Scientist: What surface does this nanobody cover on its target, the isomerase HisA1 from Ruegeria sp.? Both chains are numbered sequentially, with no antibody scheme.

Target: MMIYPTMELLDGRCVTLDKGNLDAPMIWHVDPVETAKGFAEAGAEWMHLTDFNALQGDSSNQDLVEELIRTAGLPIQLGGGIRSREQAEFWIEKGVGRVVIGTMAAYDPAAVAELAKYYPDQVVLAVDVWQGQVMTEGWRKSGAWTPEAFVKAFGNAPFAGILVTDIDSDMSDLDAQLGLISGLAEQAHSPVIASGVVRSKDDISRLKYLPNISGALVGRALFNKTITLEEAMETAQPNPEPVAEFL

Starting nanobody: EVQLVESGGGLVQPGGSLTLSCAASGFTVSSNYLAWYRQAPGKKRELVAGITQGGSISYRDSVRGRFTISRDNAKNSVYLQMNSLRAEDTAVYYCVTLTNEGMKKFDYWGQGTLVTVSS

Computed backbone of the complex, before any changes:
């Protein structure tokens, strides 16, 4: 299972939001570029990047995101404010590894399915869930979709991944969160990436045994130092089982 | 003791220019995030420009191309050059840093300097 060290930006700073609350972010006193280089140095194969200014229609982080793409030393999957094919293509041309699309997918599923076909392995579908509903507009607006119906609407569209975020993770039973993610993974035709469920090594251990879970985002737990990135990646590796050699 | 002292605010006509200065003490500007935020009456504080520990720069869209953030490590100071000022730039401007004090982590804010853009 792949670990995606996760960085979230607000006003050029690394942050963590509590239930998507932009008004009271937890701010991490680290340099974003040096932090991302640290992810590459630790051996991560990908990082996830969310631009919370862009989610609000504010491009204040654009120069920093472009710098991260050029200098972090690992491929980036980028989310936040990508609401058109033109915006997706802008970031792909800047060298982003994948674009993560949620709101546009909720409003125009056919357009996003076509984008995934045109840019193989470069489009990730975002499924942001609050109390059984797909959220849009940077987690401020309930959409018309259940998570199951939303994933089904895309059929066999060749997403690089389906990123499932449980926005209400602090209030949810972990078993219910894993049930949601596992249920979506059973019906998905693309690999599922879990978000908002990793608080410790134990959560990674539980996720890696679920079928069709290709990866997990780890953000807050890295910044508050509950787990190191090396520990997260080691825990995510399949357990080597002794195999009897046949003679 | 961490201190941030802003200066350079005042009254200016639309299209004019001002330079805001922020003198920092108790920490090194080259090792810390520094930013200019502003607050107009009845509005939330908003980012104007930021510079990271590593020198990466962010600008609010409405000021990009008109404002320039810079720092002078030798003077331990941060600046905001404001050109082509507009009425909507009227606000109290704050110098802000993110630094640690012992085991606690703080945003430190200066007292602010008033910029008024009026004909």
């Amino acid at each position: 299972m792949m670990i995606y060290p996760t960085m979230e930006l607000l006003d050029g700073r690394c942050v963590t939001l509590d239930k998507g609350n932009l008004d009271a972010p937890m701010i991490w006193h680290v340099d974003p570029v040096e932090t991302a280089k640290g992810f590459a140095e630790a051996g991560a194969e990908w990082m996830h990047l969310t631009d919370f200014n862009a989610l609000q229609g504010d491009s204040s982080n654009q120069d920093l995101v472009e710098e991260l793409i050029r200098t972090a030393g690992l491929p980036i999957q980028l989310g936040g404010g990508i609401r058109s094919r033109e915006q997706a293509e802008f970031w792909i041309e800047k060298g982003v590894g994948r674009v993560v699309i949620g709101t546009m997918a909720a409003y125009d599923p056919a357009a996003v399915a076509e984008l995934a076909k045109y840019y193989p392995d470069q489009v990730v579908l975002a499924v942001d869930v609050w109390q059984g509903q797909v959220m849009t507009e940077g987690w401020r607006k309930s959409g018309a979709w259940t998570p199951e119906a939303f994933v089904k609407a895309f059929g066999n569209a060749p997403f690089a991944g389906i990123l499932v975020t449980d926005i209400d993770s602090d209030m949810s039973d972990l078993d219910a969160q894993l049930g949601l993610i596992s249920g979506l993974a059973e019906q998905a035709h693309s690999p599922v990436i879990a978000s908002g469920v990793v608080r410790s090594k134990d959560d990674i251990s539980r996720l890696k045994y679920l079928p069709n879970i290709s990866g997990a985002l780890v953000g807050r737990a890295l910044f508050n130092k509950t787990i190191t990135l090396e520990e997260a990646m080691e825990t995510a590796q399949p357990n080597p089982e002794p195999v009897a050699e046949f003679l | 003791e961490v201190q941030l002292v802003e200066s350079g605010g005042g009254l200016v006509q639309p299209g004019g220019s001002l330079t805001l200065s922020c003198a920092a003490s108790g920490f090194t500007v080259s090792s810390n995030y520094l930013a200019w935020y502003r607050q107009a009456p009845g509005k939330k504080r908003e980012l104007v420009a930021g510079i990271t520990q590593g020198g990466s720069i962010s600008y609010r869209d409405s000021v990009r191309g008109r404002f320039t953030i810079s720092r002078d490590n030798a003077k331990n100071s941060v600046y905001l050059q404001m050109n082509s000022l507009r009425a909507e730039d009227t606000a109290v401007y704050y110098c802000v840093t993110l630094t640690n004090e012992g085991m606690k982590k703080f945003d430190y804010w200066g007292q602010g300097t008033l910029v008024t853009v009026s004909s």

Colleague: It covers a patch of loops, flanking helices and a little strand. The binder's Tyr33, Tyr37 and Leu47 gather around target Asp11, CDR2 reaches target Asp31, Ser60 and Glu67, and CDR3 lies against target Arg13, Ile27 and His29. All structures and effects on binding here are computed, not measured.

Scientist: In CDR2, Thr52 hydrogen-bonds to target Asp31 and rests on Pro32, while binder Gln53 leans on that aspartate. How would binding shift with tyrosine in place of Thr52 and lysine in place of Gln53?

Colleague: It would likely weaken sharply, and no reliable pose emerges. Tyrosine may be too large for the threonine's niche, but the trial cannot separate the edits.

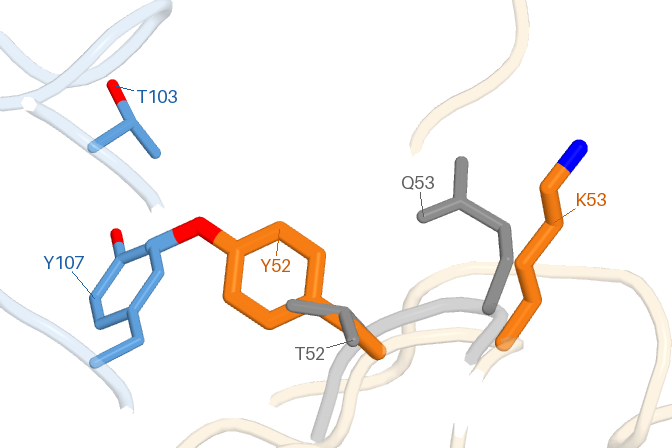
Tyrosine in place of Thr52 and lysine in place of Gln53, with the old binder overlaid on the new pose, old side chains gray, new ones orange, and target Thr103 and Tyr107 blue. Here and below, any dashes link polar atoms that lie close in one sampled model; the text goes by what most predictions agree on, which may be fewer bonds.

Scientist: In CDR3, Met103 has no steady contact and Phe106 grazes target His29. I wonder how glutamine in place of Met103 and histidine in place of Phe106 affect recognition.

Colleague: Predicted recognition looks essentially the same. Neither new side chain holds the target steadily, though binder Asn32 and the Leu98 backbone gain hydrogen bonds to target His29. The start remains the parent sequence, the best so far, on which the next edits are made.

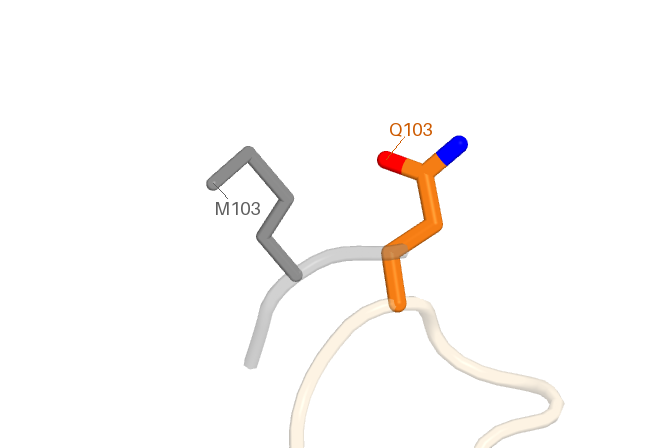
Glutamine in place of Met103, overlaid, with no target residue near enough to draw.

Scientist: Ser58 in CDR2 brushes target Gly12, Ser60, Asn61 and Leu64. Should I expect histidine in place of Ser58 to boost binding?

Colleague: No, expect a steep decline, with no dependable placement of the binder. The ring probably does not fit among those neighbours.

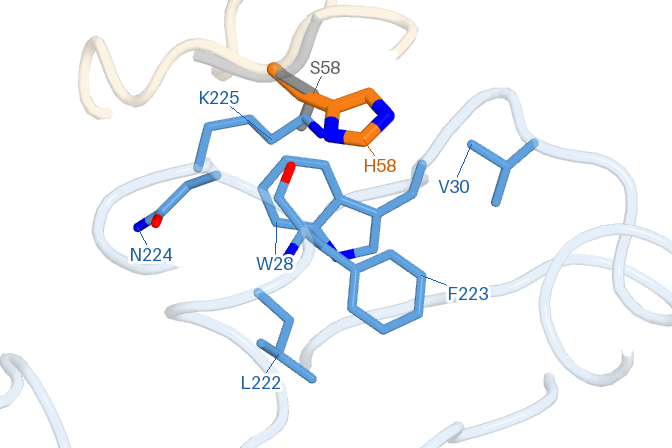
Histidine in place of Ser58, overlaid, with target Trp28, Val30, Phe223 and Asn224.

Scientist: Ile57 in CDR2 only skims target Asp63 and Leu64, and binder Met103 still lacks a partner. How would binding shift with threonine in place of Ile57 and glutamate in place of Met103?

Colleague: It would probably strengthen, so both edits enter the parent sequence. Thr57 skims the same residues, and Glu103 just reaches target Met26 and Ile27. Such faint contacts do not explain the gain.

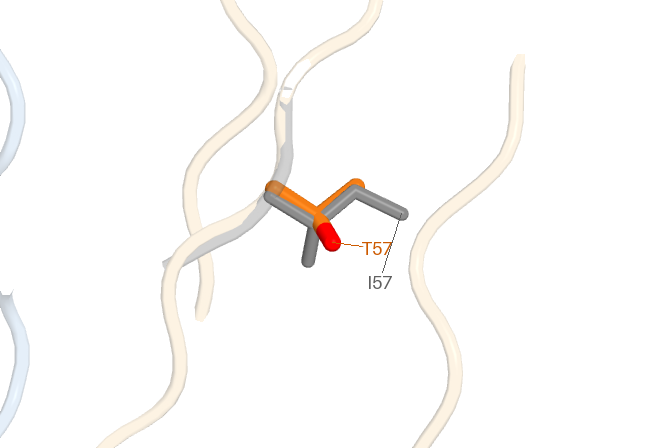
Threonine in place of Ile57, with no target residue near enough to draw.

Scientist: Binder Gln53 leans on target Asp31, and binder Glu103 has that faint contact. What happens to recognition with glutamate in place of Gln53 and methionine in place of Glu103?

Colleague: Recognition is predicted to suffer badly, and the pose becomes uncertain. A negative charge beside target Asp31 could be repelled, but losing Glu103 may also matter.

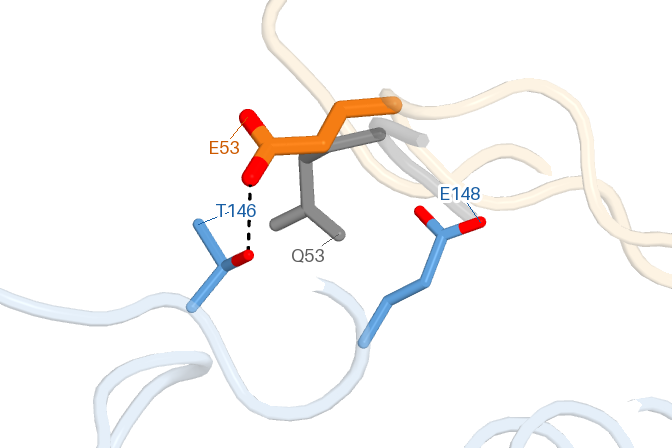
Glutamate in place of Gln53, overlaid, with target Thr146 and Glu148.

Scientist: Binder Glu103 only grazes target Met26 and Ile27. Should I expect a boost from glycine in place of Glu103?

Colleague: No, expect a large decline, with no convincing complex. This lone edit shows that the position matters more than its contacts suggest. Glycine may loosen CDR3, or the charge may be missed.

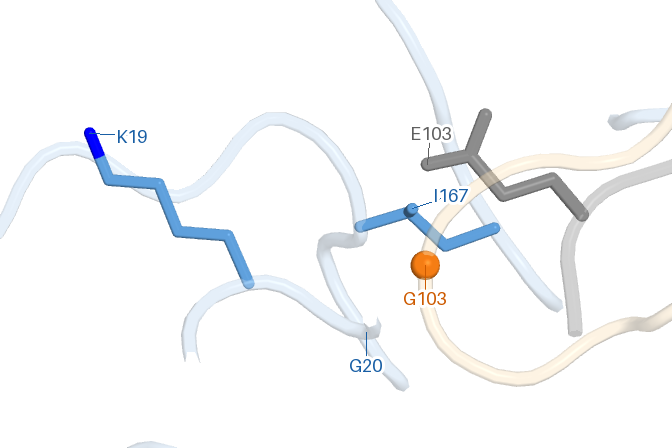
Glycine in place of Glu103, overlaid, with target Lys19, Gly20 and Ile167.

Scientist: Tyr33 in CDR1 hydrogen-bonds to the backbone of target Asp11 and lies against Arg13. How would binding shift with phenylalanine in place of Tyr33, plus methionine in place of Glu103?

Colleague: It would likely weaken greatly, leaving no trustworthy pose. Phenylalanine lacks the hydroxyl for that bond, a plausible cost, though the methionine shares the suspicion.

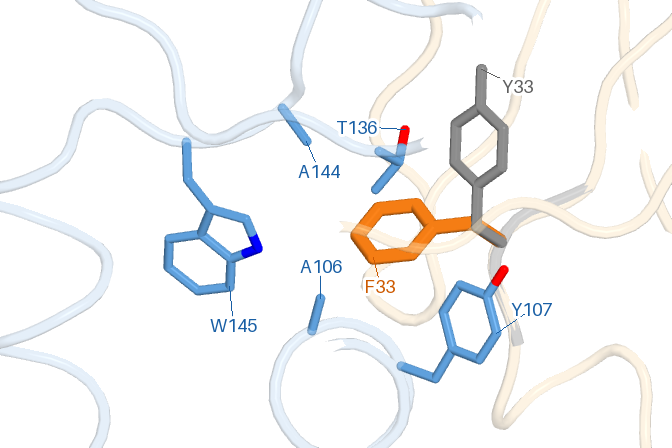
Phenylalanine in place of Tyr33, overlaid, with target Tyr107, Thr136 and Trp145.

Scientist: Back at binder Thr52, beside target Asp31 and Pro32, I wonder about asparagine in place of Thr52, again with methionine in place of Glu103.

Colleague: Modelled recognition suffers severely, and the binder has no clear placement. Asparagine can donate a hydrogen bond, but perhaps with unsuitable reach. Its effect is not isolated.

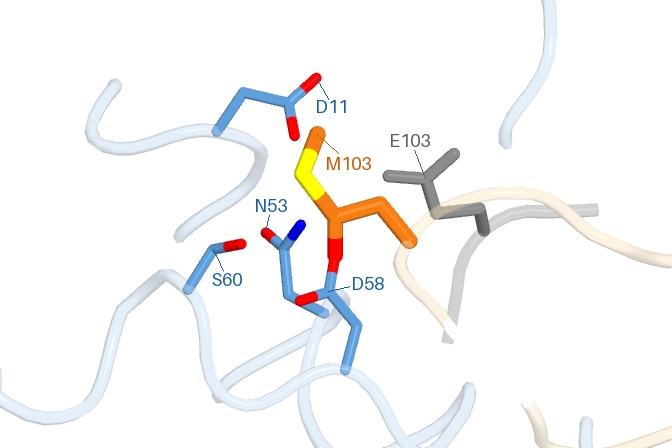
Methionine in place of Glu103, overlaid, with target Asp11, Asn53, Asp58 and Ser60.

Scientist: At those same positions, should I expect a boost from valine in place of Thr52 with methionine in place of Glu103?

Colleague: No, expect a large drop and an unresolved pose. Valine keeps threonine's shape but cannot offer its hydroxyl to target Asp31. That may matter, although every trial removing Glu103 has fared this badly.

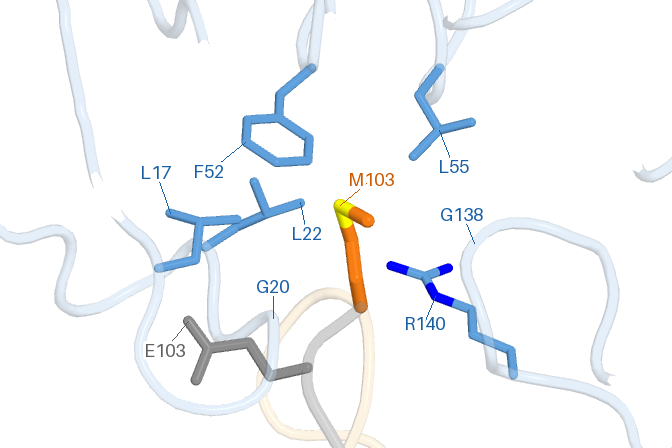
Methionine in place of Glu103, overlaid, with target Leu17, Leu22, Phe52 and Arg140.

Scientist: In the parent sequence, Lys105 of CDR3 rests on target Ile27. How would binding shift with threonine in place of Lys105?

Colleague: It would probably strengthen greatly, and the edit is carried forward. Thr105 sits against both target Ile27 and His29. Elsewhere, binder Gln53 gains a hydrogen bond to the backbone of target Val30, binder Asn100 bonds to target His29, and binder Asp107 forms a salt bridge with target Arg13. A short, uncharged side chain may let the loop settle closer to this positively charged arginine.

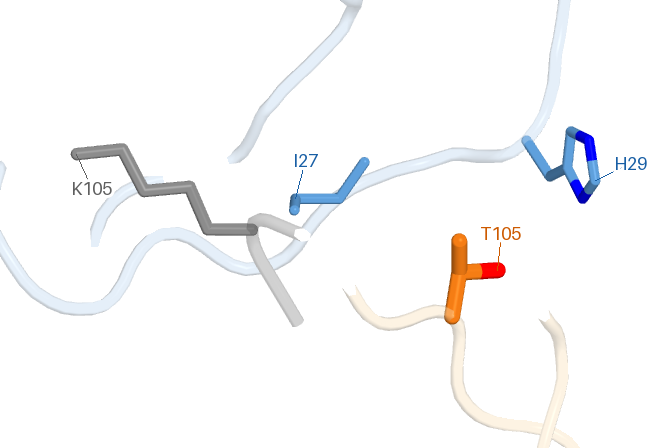
Threonine in place of Lys105, overlaid, with target Ile27 and His29.

Scientist: With Gln53 and Thr105 making those contacts, and Ser58 still brushing its neighbours, how does recognition respond to tryptophan in place of Gln53, alanine in place of Ser58 and histidine in place of Thr105?

Colleague: It is predicted to suffer heavily, with no credible pose. Either ring could crowd a snug contact, and alanine drops a hydroxyl, but no single edit can be blamed.

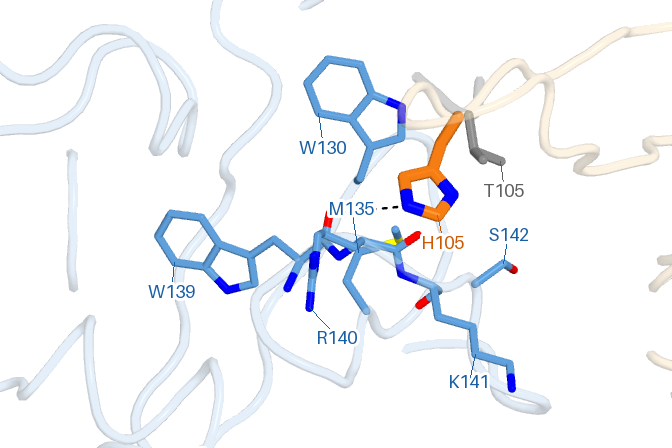
Histidine in place of Thr105, overlaid, with target Trp130, Met135, Trp139 and Arg140.

Scientist: Asn32 in CDR1 and Asn100 in CDR3 hydrogen-bond to target His29, while binder Leu98 lies against target Ile27 and His29. Should I expect a boost from histidine in place of Asn32 and threonine in place of both Leu98 and Asn100?

Colleague: No, expect a decline. His32 rests on target His29 and Thr100 only grazes it. Thr98 hydrogen-bonds to target Arg13, and Thr105 bonds to the backbone of target Ile27 but leaves His29. Binder Gln53 and Asp61 lose hydrogen bonds to target Val30 and Ser59, respectively. The looser hold around His29 may outweigh the new bonds, and the parent sequence stays.

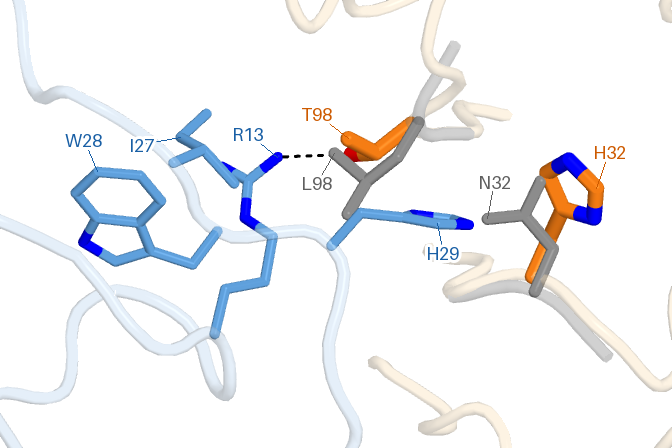
Threonine in place of Leu98 and histidine in place of Asn32, with target Arg13, Ile27, Trp28 and His29.

Scientist: Ser56 in CDR2 hydrogen-bonds to target Glu67, and binder Ser58 and Thr105 sit as before. How would binding shift with lysine in place of Ser56, asparagine in place of Ser58 and histidine in place of Thr105?

Colleague: It would likely weaken drastically, and no pose is reliable. Lysine might seem to suit a glutamate, but all three edits add bulk, and any could disturb the fit.

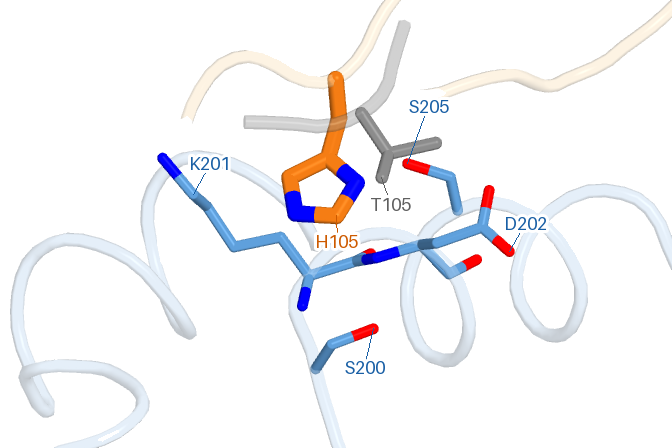
Histidine in place of Thr105, overlaid, with target Ser200, Lys201, Asp202 and Ser205.

Scientist: Binder Ser58 still touches its neighbours lightly, Leu98 lies on target Ile27 and His29, and binder Asn100 bonds to that histidine. I wonder how valine in place of Ser58, tyrosine in place of Leu98 and glutamine in place of Asn100 affect recognition.

Colleague: Predicted recognition improves, and all three edits are kept. Val58 nestles against target Gly12, Ser60 and Leu64. Tyr98 hydrogen-bonds to target Arg13 and lies against it and Ile27. Gln100 spans target Met26, Trp28 and His29, bonding to the histidine's backbone.

The backbone of binder Ser31 also bonds to target His29, and binder Tyr33 meets target Gly12. In exchange, binder Asn32 now only rests on His29, Thr105 leaves it, and Asp107 loses its salt bridge. Fuller packing probably outweighs those losses, though the credit belongs to the set.

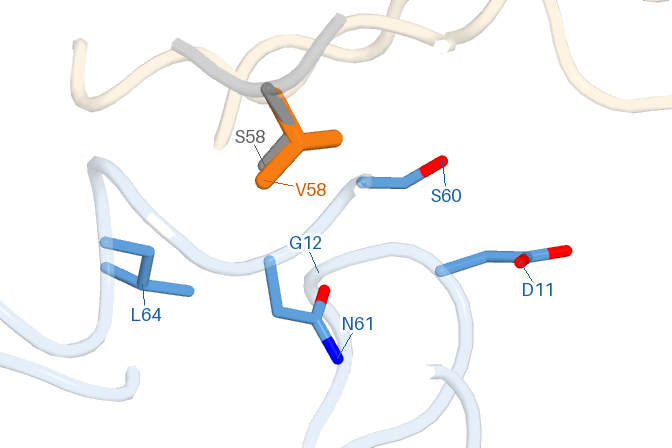
Valine in place of Ser58, with target Asp11, Gly12, Ser60, Asn61 and Leu64.

Scientist: Which design ranks best overall?

Colleague: That one, with Thr57, Val58, Tyr98, Gln100, Glu103 and Thr105. It is predicted to bind far better than the start, with a confidently modelled interface.

Its sequence: EVQLVESGGGLVQPGGSLTLSCAASGFTVSSNYLAWYRQAPGKKRELVAGITQGGSTVYRDSVRGRFTISRDNAKNSVYLQMNSLRAEDTAVYYCVTYTQEGEKTFDYWGQGTLVTVSS

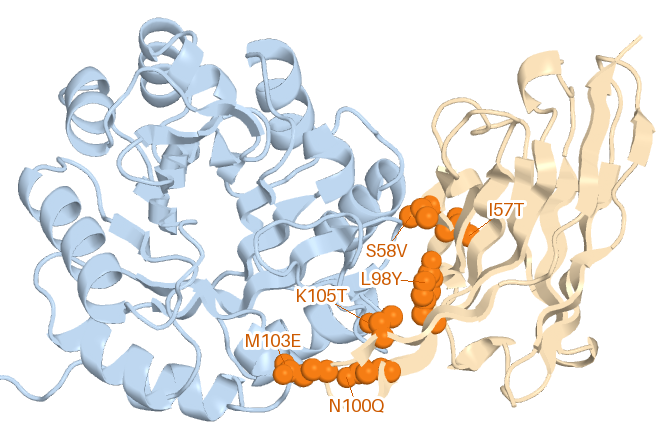
The whole final complex, with the target pale blue, the binder pale orange, and side chains that differ from the start as orange spheres.

Scientist: So what does this target want from a binder?

Colleague: The predictions favor hydrogen-bond donors facing its acidic residues: binder Tyr33 and Tyr37 at target Asp11, Thr52 and neutral Gln53 around target Asp31, and Ser56 at target Glu67. Framework Arg64 adds a salt bridge to target Asp63, though no trial tests it. Beside target Leu64, they favor a compact side chain such as valine at binder position 58.

In CDR3, they favor tyrosine at 98 against target Arg13 together with glutamine at 100 along target Met26 to His29. Threonine at 105, against target Ile27, is the clearest single gain. They also favor glutamate at 103, which in the final model lies against target Trp28, hydrogen-bonds to Asn224 and forms a salt bridge with Arg220.

They argue against histidine at binder position 58 and glycine at 103. Less certainly, because those edits come in groups, they discourage replacing Thr52, removing the Tyr33 hydroxyl, and putting bulky or charged side chains at 53, 56 or 105.